The target is a YCII-related domain-containing protein from the fungal family Russulaceae, and the sequence used may be just one domain of it. Its binding site combines a helical stretch, where nonpolar side chains sit among charged ones, with a neighboring strand and loop.

Target sequence: MATTSTPNTKHTFAVWAPDYTDPEAAQRRLAIRAEHLEGIKRLVGEGFIKYGGPVADPESKILNGSLLVVEAESAAAARAVLEKDPYWANNVWDKENLEVRSIDVGVNVR

The starting binder is a three-helix miniprotein of 73 residues: SEAEEELRRLLRAIRDLDDDYLRRLAEAEAAGADREAEIRREYVERLARLMDQAFDHGDRHGIPREDFSHELW

The structures and binding outcomes described here all come from computation, not measurement. Each step makes several substitutions in the working design, the best so far, and is compared with it.

## Step 1: positions 40 and 65

Changing binder Arg40 to Met and Arg65 to Tyr gives a large loss of predicted affinity. Arg40, in helix 2, forms a salt bridge with target Glu35, packs against target Ala31 and hydrogen-bonds to its backbone. Methionine cannot supply those polar interactions, which probably outweighs any relief from moving the charge of Arg65, in helix 3, away from target Lys61. The variant has no reliable modelled pose and is dropped.

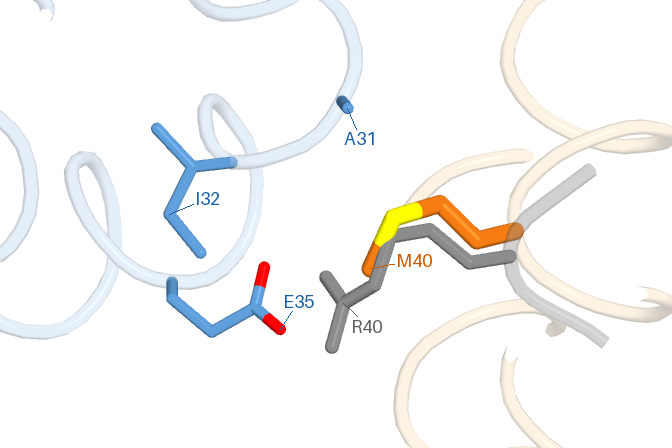
Binder Arg40 to Met, with the old side chain in gray, the new one in orange, and target Ala31, Ile32 and Glu35 in blue. In every panel, a dashed line is a polar contact in that particular model; some don't hold up in repeat predictions, and the text doesn't count them.

## Step 2: positions 55 and 65

The variant with binder Phe55 to Leu and Arg65 to Lys is predicted to be detrimental. Phe55, in helix 2, grazes target Lys61, and Arg65 places a like charge beside it. Neither replacement keeps a steady target contact, so the repulsion seems to go without anything attractive taking its place. The working design stands.

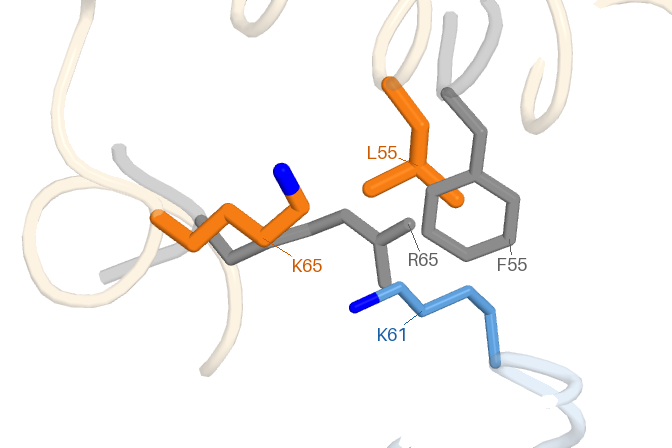
Binder Arg65 to Lys and Phe55 to Leu, beside target Lys61.

## Step 3: positions 55 and 61

Phe55 to Leu, now with binder His61 to Asn, is expected to leave the binder less able to bind. His61, in helix 2, has no steady target contact and Phe55 only a marginal one, yet the variant cannot be placed with confidence. The contacts do not explain this loss, and neither substitution is kept.

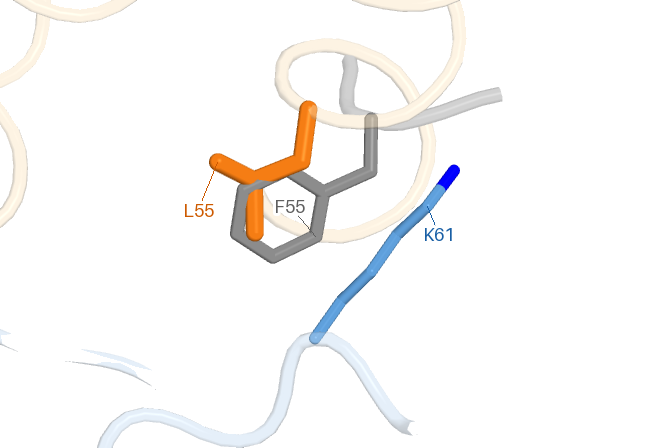
Binder Phe55 to Leu, near target Lys61.

## Step 4: positions 25, 40 and 52

With binder Leu25 to Lys, Arg40 to Glu and Asp52 to Gly, modelled target engagement is reduced. No dependable pose emerges. Leu25, in helix 1, only brushes target Glu35, and Asp52 has no steady contact. Glutamate at position 40 would face Glu35 with a like charge, and glycine may loosen helix 2. All three are discarded.

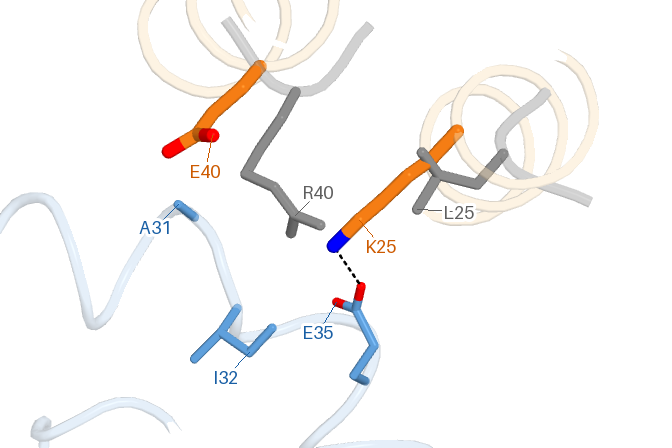
Binder Arg40 to Glu and Leu25 to Lys, with target Ala31, Ile32 and Glu35.

## Step 5: positions 21, 40 and 71

Binder Tyr21 to Phe, Arg40 to Leu and Glu71 to Ala are together predicted to reduce affinity sharply. Tyr21, in helix 1, packs on target Ala34 and Glu35 and hydrogen-bonds to the latter. Losing its hydroxyl along with Arg40 removes both polar partners of Glu35, a likely reason the pose becomes uncertain. Glu71 bonds to target Arg33 through backbone, so its side chain's role is less clear. The variant is set aside.

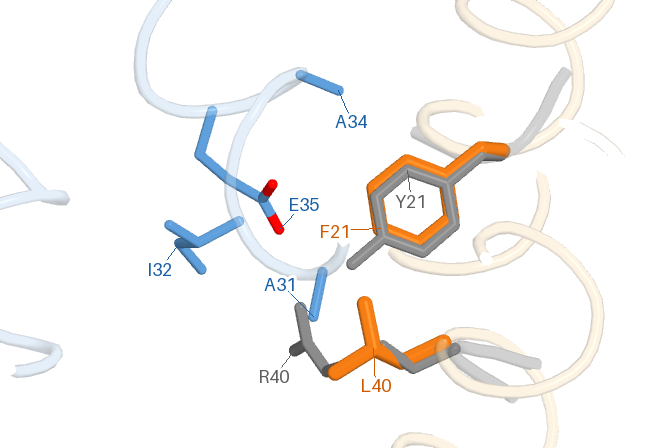
Binder Arg40 to Leu and Tyr21 to Phe, laid onto the earlier pose beside target Ala31, Ile32, Ala34 and Glu35.

## Step 6: positions 25, 55 and 73

Changing binder Leu25 to Ile, Phe55 to Met and Trp73 to Gln gives a gain in predicted affinity. Positions 25 and 55 remain marginal contacts. The terminal Trp73 lay against target Leu37, Ile40, Gly52, Gly53 and Leu68, with a backbone hydrogen bond to Tyr87. Gln73 keeps that bond, packs on target Leu37, Gly53 and Pro54, and adds backbone-mediated bonds with Arg29 and Gly53. Elsewhere, binder Asp18 stops packing on target Ala34.

A smaller, polar residue may suit the exposed backbone of this strand, although the three substitutions share the credit. This variant becomes the working design.

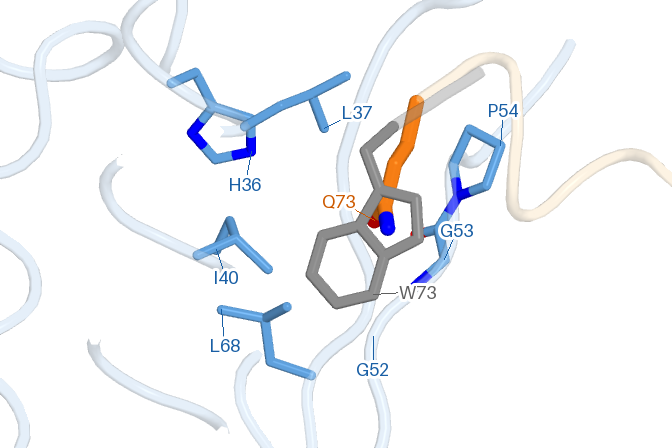
Binder Trp73 to Gln, among target Leu37, Ile40, Gly52, Gly53, Pro54 and Leu68.

## Step 7: positions 18 and 51

The computed verdict on binder Asp18 to Asn with Met51 to Gly is strongly detrimental. Asp18, in helix 1, forms a salt bridge with target Arg33, while Met51, in helix 2, packs on target Leu30. One substitution removes the charge and the other the whole side chain, so either could account for the lack of a settled pose. Both original residues stay.

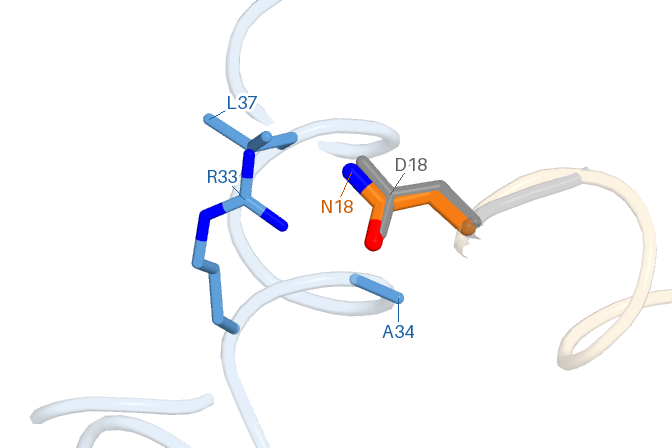
Binder Asp18 to Asn, laid onto the earlier pose near target Arg33, Ala34 and Leu37.

## Step 8: positions 22 and 69

Binder Leu22 to Asn and Ser69 to Val are expected to weaken binding. Leu22, in helix 1, packs across target Ala34, Glu35 and Glu38, whereas Asn22 offers only a hydrogen bond to Glu38. Val69 rests on target Pro54 as serine did, and binder Met51 gains contact with target Leu63. An exposed hydrogen bond is probably poor payment for the lost packing, and the pair is dropped.

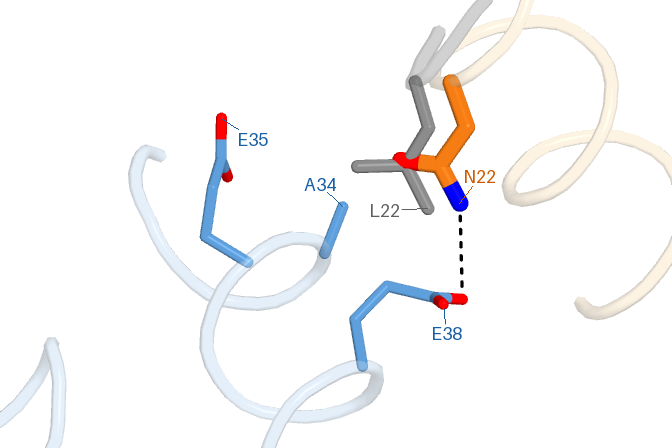
Binder Leu22 to Asn, facing target Ala34, Glu35 and Glu38.

## Step 9: positions 25 and 65

With binder Ile25 to Lys and Arg65 to Phe, predicted target engagement improves. Where isoleucine hardly reached target Glu35, Lys25 packs against it and forms a salt bridge. Phe65 replaces the like charge near target Lys61 with a ring that packs on Lys61 and Leu63. Binder Gln73 loses its bond to target Arg29.

Both substitutions plausibly help, and both enter the working design. Lys25 also appeared in step 4, a reminder that a losing combination does not condemn each member.

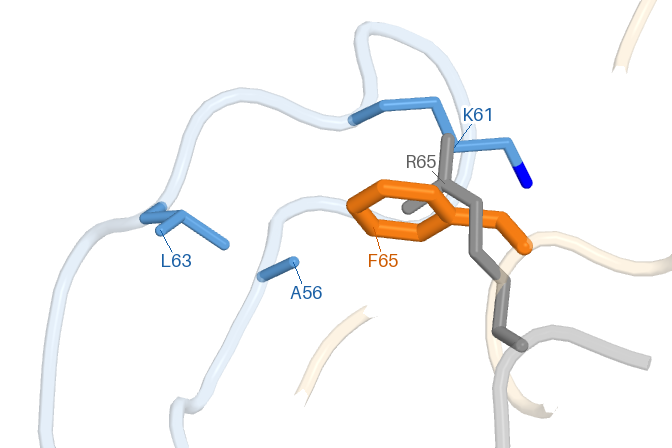
Binder Arg65 to Phe, beside target Ala56, Lys61 and Leu63.

## Step 10: positions 22, 65 and 73

Binder Leu22 to Tyr, Phe65 to Gln and Gln73 to Arg are predicted to reduce affinity greatly. The model finds no convincing pose. Tyrosine may crowd target Ala34 and Glu38, glutamine gives up the ring against target Lys61 and Leu63, and arginine brings a charge to nonpolar target Leu37 and Pro54. None is carried forward.

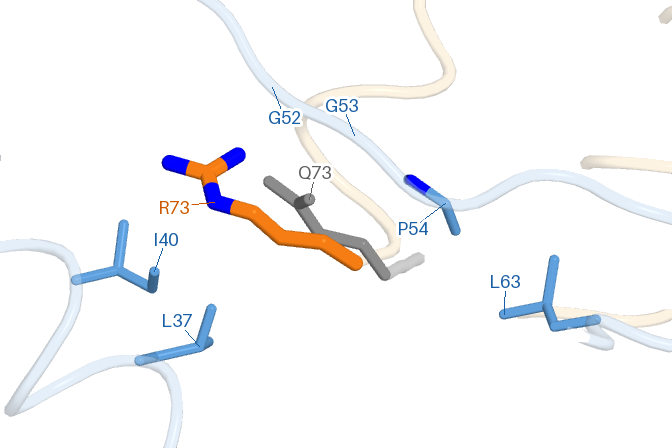
Binder Gln73 to Arg, with target Leu37, Ile40, Gly53, Pro54 and Leu63.

## Step 11: positions 18 and 47

Changing binder Asp18 to Leu and Leu47 to Met brings a steep loss of predicted affinity. Leucine cannot form the salt bridge to target Arg33, and flexible methionine may fit less snugly where Leu47, in helix 2, packs on target Leu30 and Arg33. With no trustworthy pose, these remain inferences. The working design is unchanged.

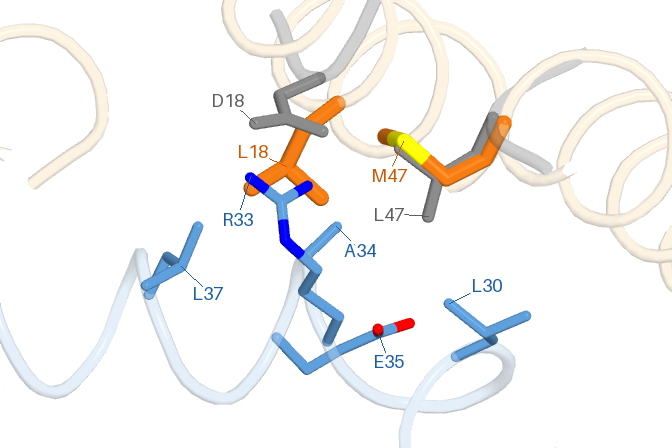
Binder Asp18 to Leu and Leu47 to Met, laid onto the earlier pose by target Leu30, Arg33 and Ala34.

## Step 12: positions 40 and 65

The variant with binder Arg40 to Tyr and Phe65 to Glu is computed to be highly detrimental. Tyrosine lacks the charge that pairs with target Glu35. Glutamate might attract target Lys61, but is a poor match for Leu63. The pose is unresolved, and the variant is discarded.

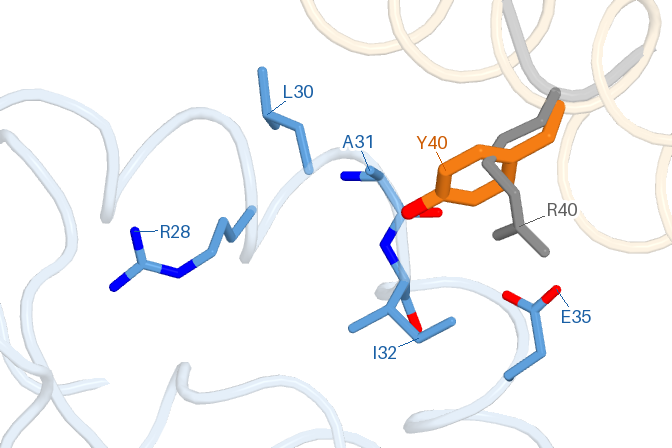
Binder Arg40 to Tyr, laid onto the earlier pose near target Ala31, Ile32 and Glu35.

## Step 13: positions 21 and 40

Binder Tyr21 to His and Arg40 to Asp are expected to leave the binder far less able to bind. His21 only skims target Ala31, Ala34 and Glu35, without tyrosine's hydrogen bond, and the short, acidic Asp40 makes no steady contact. Binder Lys25 also stops packing on target Glu35, and Phe65 on target Leu63, suggesting that the disruption spreads. Neither substitution is kept.

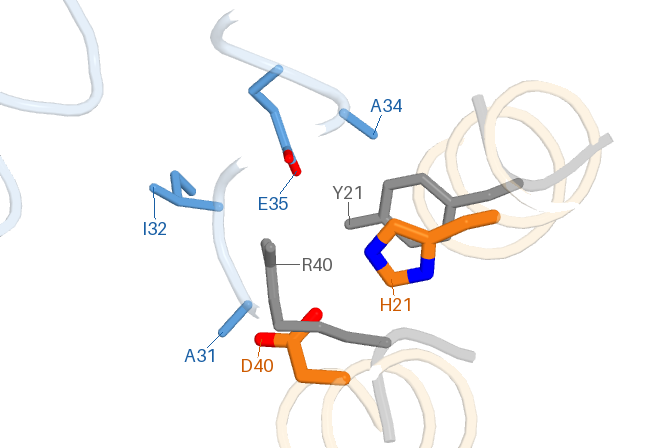
Binder Tyr21 to His and Arg40 to Asp, with target Ala31, Ile32, Ala34 and Glu35.

## Step 14: positions 43, 71 and 72

With binder Tyr43 to Phe, Glu71 to Asp and Leu72 to Phe, modelled engagement is much reduced. All three original residues hydrogen-bond to target Arg33, Tyr43 from helix 2 and the others through their backbone in helix 3. Phe43 lacks the hydroxyl, and the other changes may shift that backbone, though no firm pose is available to check. The working design stands.

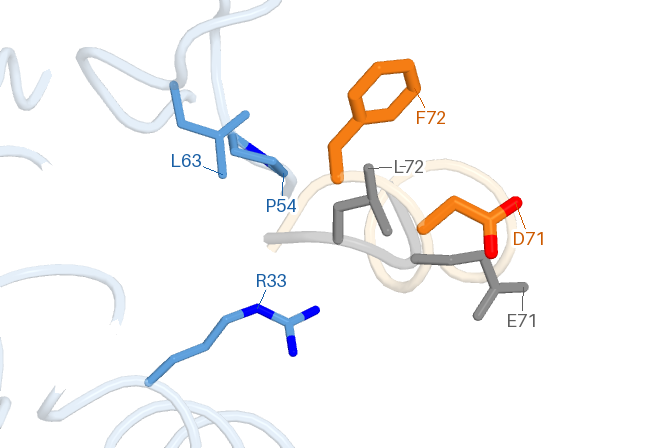
Binder Leu72 to Phe and Glu71 to Asp, near target Arg33, Pro54 and Leu63.

## Step 15: positions 55 and 72

Binder Met55 to Gln and Leu72 to Ala are predicted to lower affinity substantially. Gln55 still packs on target Lys61 and Ala72 keeps the backbone bond to target Arg33, but binder Phe65 loses contact with Lys61. That hardly explains so large a drop, and the lost nonpolar bulk may have supported the binder's own fold. The pair is dropped.

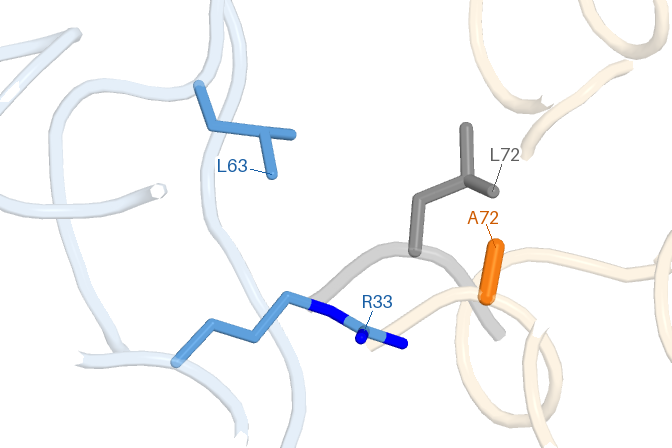
Binder Leu72 to Ala, with target Arg33 and Leu63.

## Step 16: positions 18 and 72

Changing binder Asp18 to Glu and Leu72 to Phe gives a large predicted loss. No clear pose results. Glutamate keeps the charge but may be too long for the salt bridge with target Arg33. Alternatively Phe72, also present in step 14, may disturb the backbone bond to that arginine. Neither is adopted.

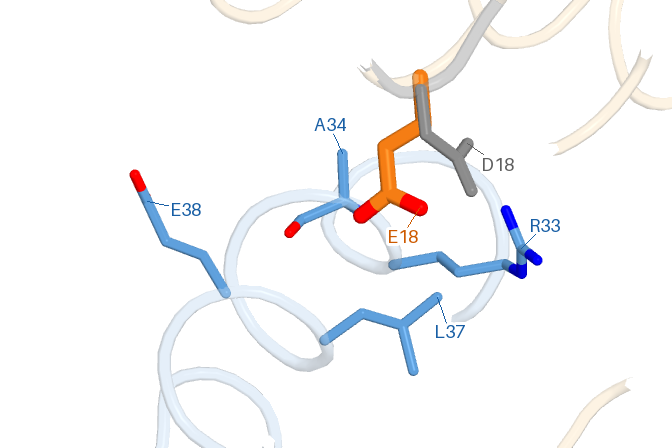
Binder Asp18 to Glu, laid onto the earlier pose beside target Arg33, Ala34, Leu37 and Glu38.

## Step 17: positions 2 and 48

The computed verdict on binder Glu2 to Pro with Ala48 to Gln is beneficial. Position 2, at the start of helix 1, has no steady target contact before or after. In helix 2, Gln48 lightly touches target Gln27 as well as the Leu30 that alanine grazed, while binder Lys25 loses its packing on target Glu35 but keeps the salt bridge. These small shifts do not clearly explain the gain. Both substitutions are kept.

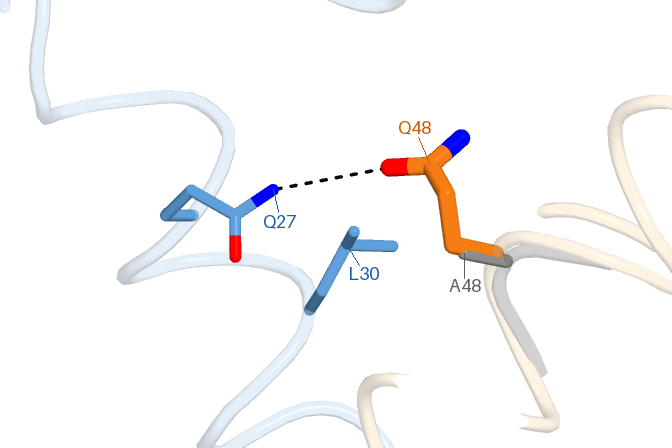
Binder Ala48 to Gln, near target Gln27 and Leu30.

## The resulting design

The best design overall is that of step 17, with a confidently modelled interface and far better predicted binding than the start. It carries Pro2, Lys25, Gln48, Met55, Phe65 and Gln73.

Final sequence: SPAEEELRRLLRAIRDLDDDYLRRKAEAEAAGADREAEIRREYVERLQRLMDQAMDHGDRHGIPFEDFSHELQ

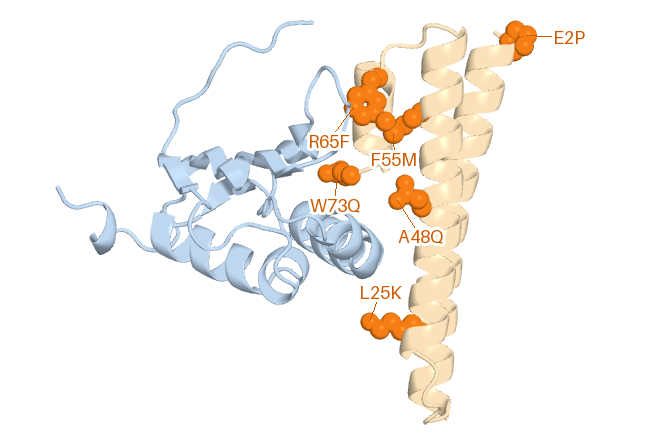
The whole final complex, with the target in pale blue, the binder in pale orange and side chains that differ from the start as orange spheres.

## What this target wants from a binder

The predictions favor polar partners for two charged target residues. Glu35 takes salt bridges from binder Arg40 and Lys25 and a hydrogen bond from Tyr21. Arg33 takes a salt bridge from binder Asp18 and hydrogen bonds from Tyr43 and the backbone of Glu71 and Leu72.

Around these, the models favor nonpolar packing: binder Val44, Leu47 and Met51 on target Leu30, Leu22 on target Ala34 and Glu38, and Phe65 on target Lys61 and Leu63. Target Lys61 also pairs with binder Asp59. At the binder's terminus, neutral Gln73 fits against target Leu37 and Pro54.

The predictions argue against a positive charge at binder position 65, stripping the hydroxyl from Tyr21 or Tyr43, and resizing Leu22 or Leu72. Every variant replacing Arg40 or Asp18 fares worse, making those the clearest residues to preserve. Because no substitution is tried alone, each of these preferences is an inference from combinations.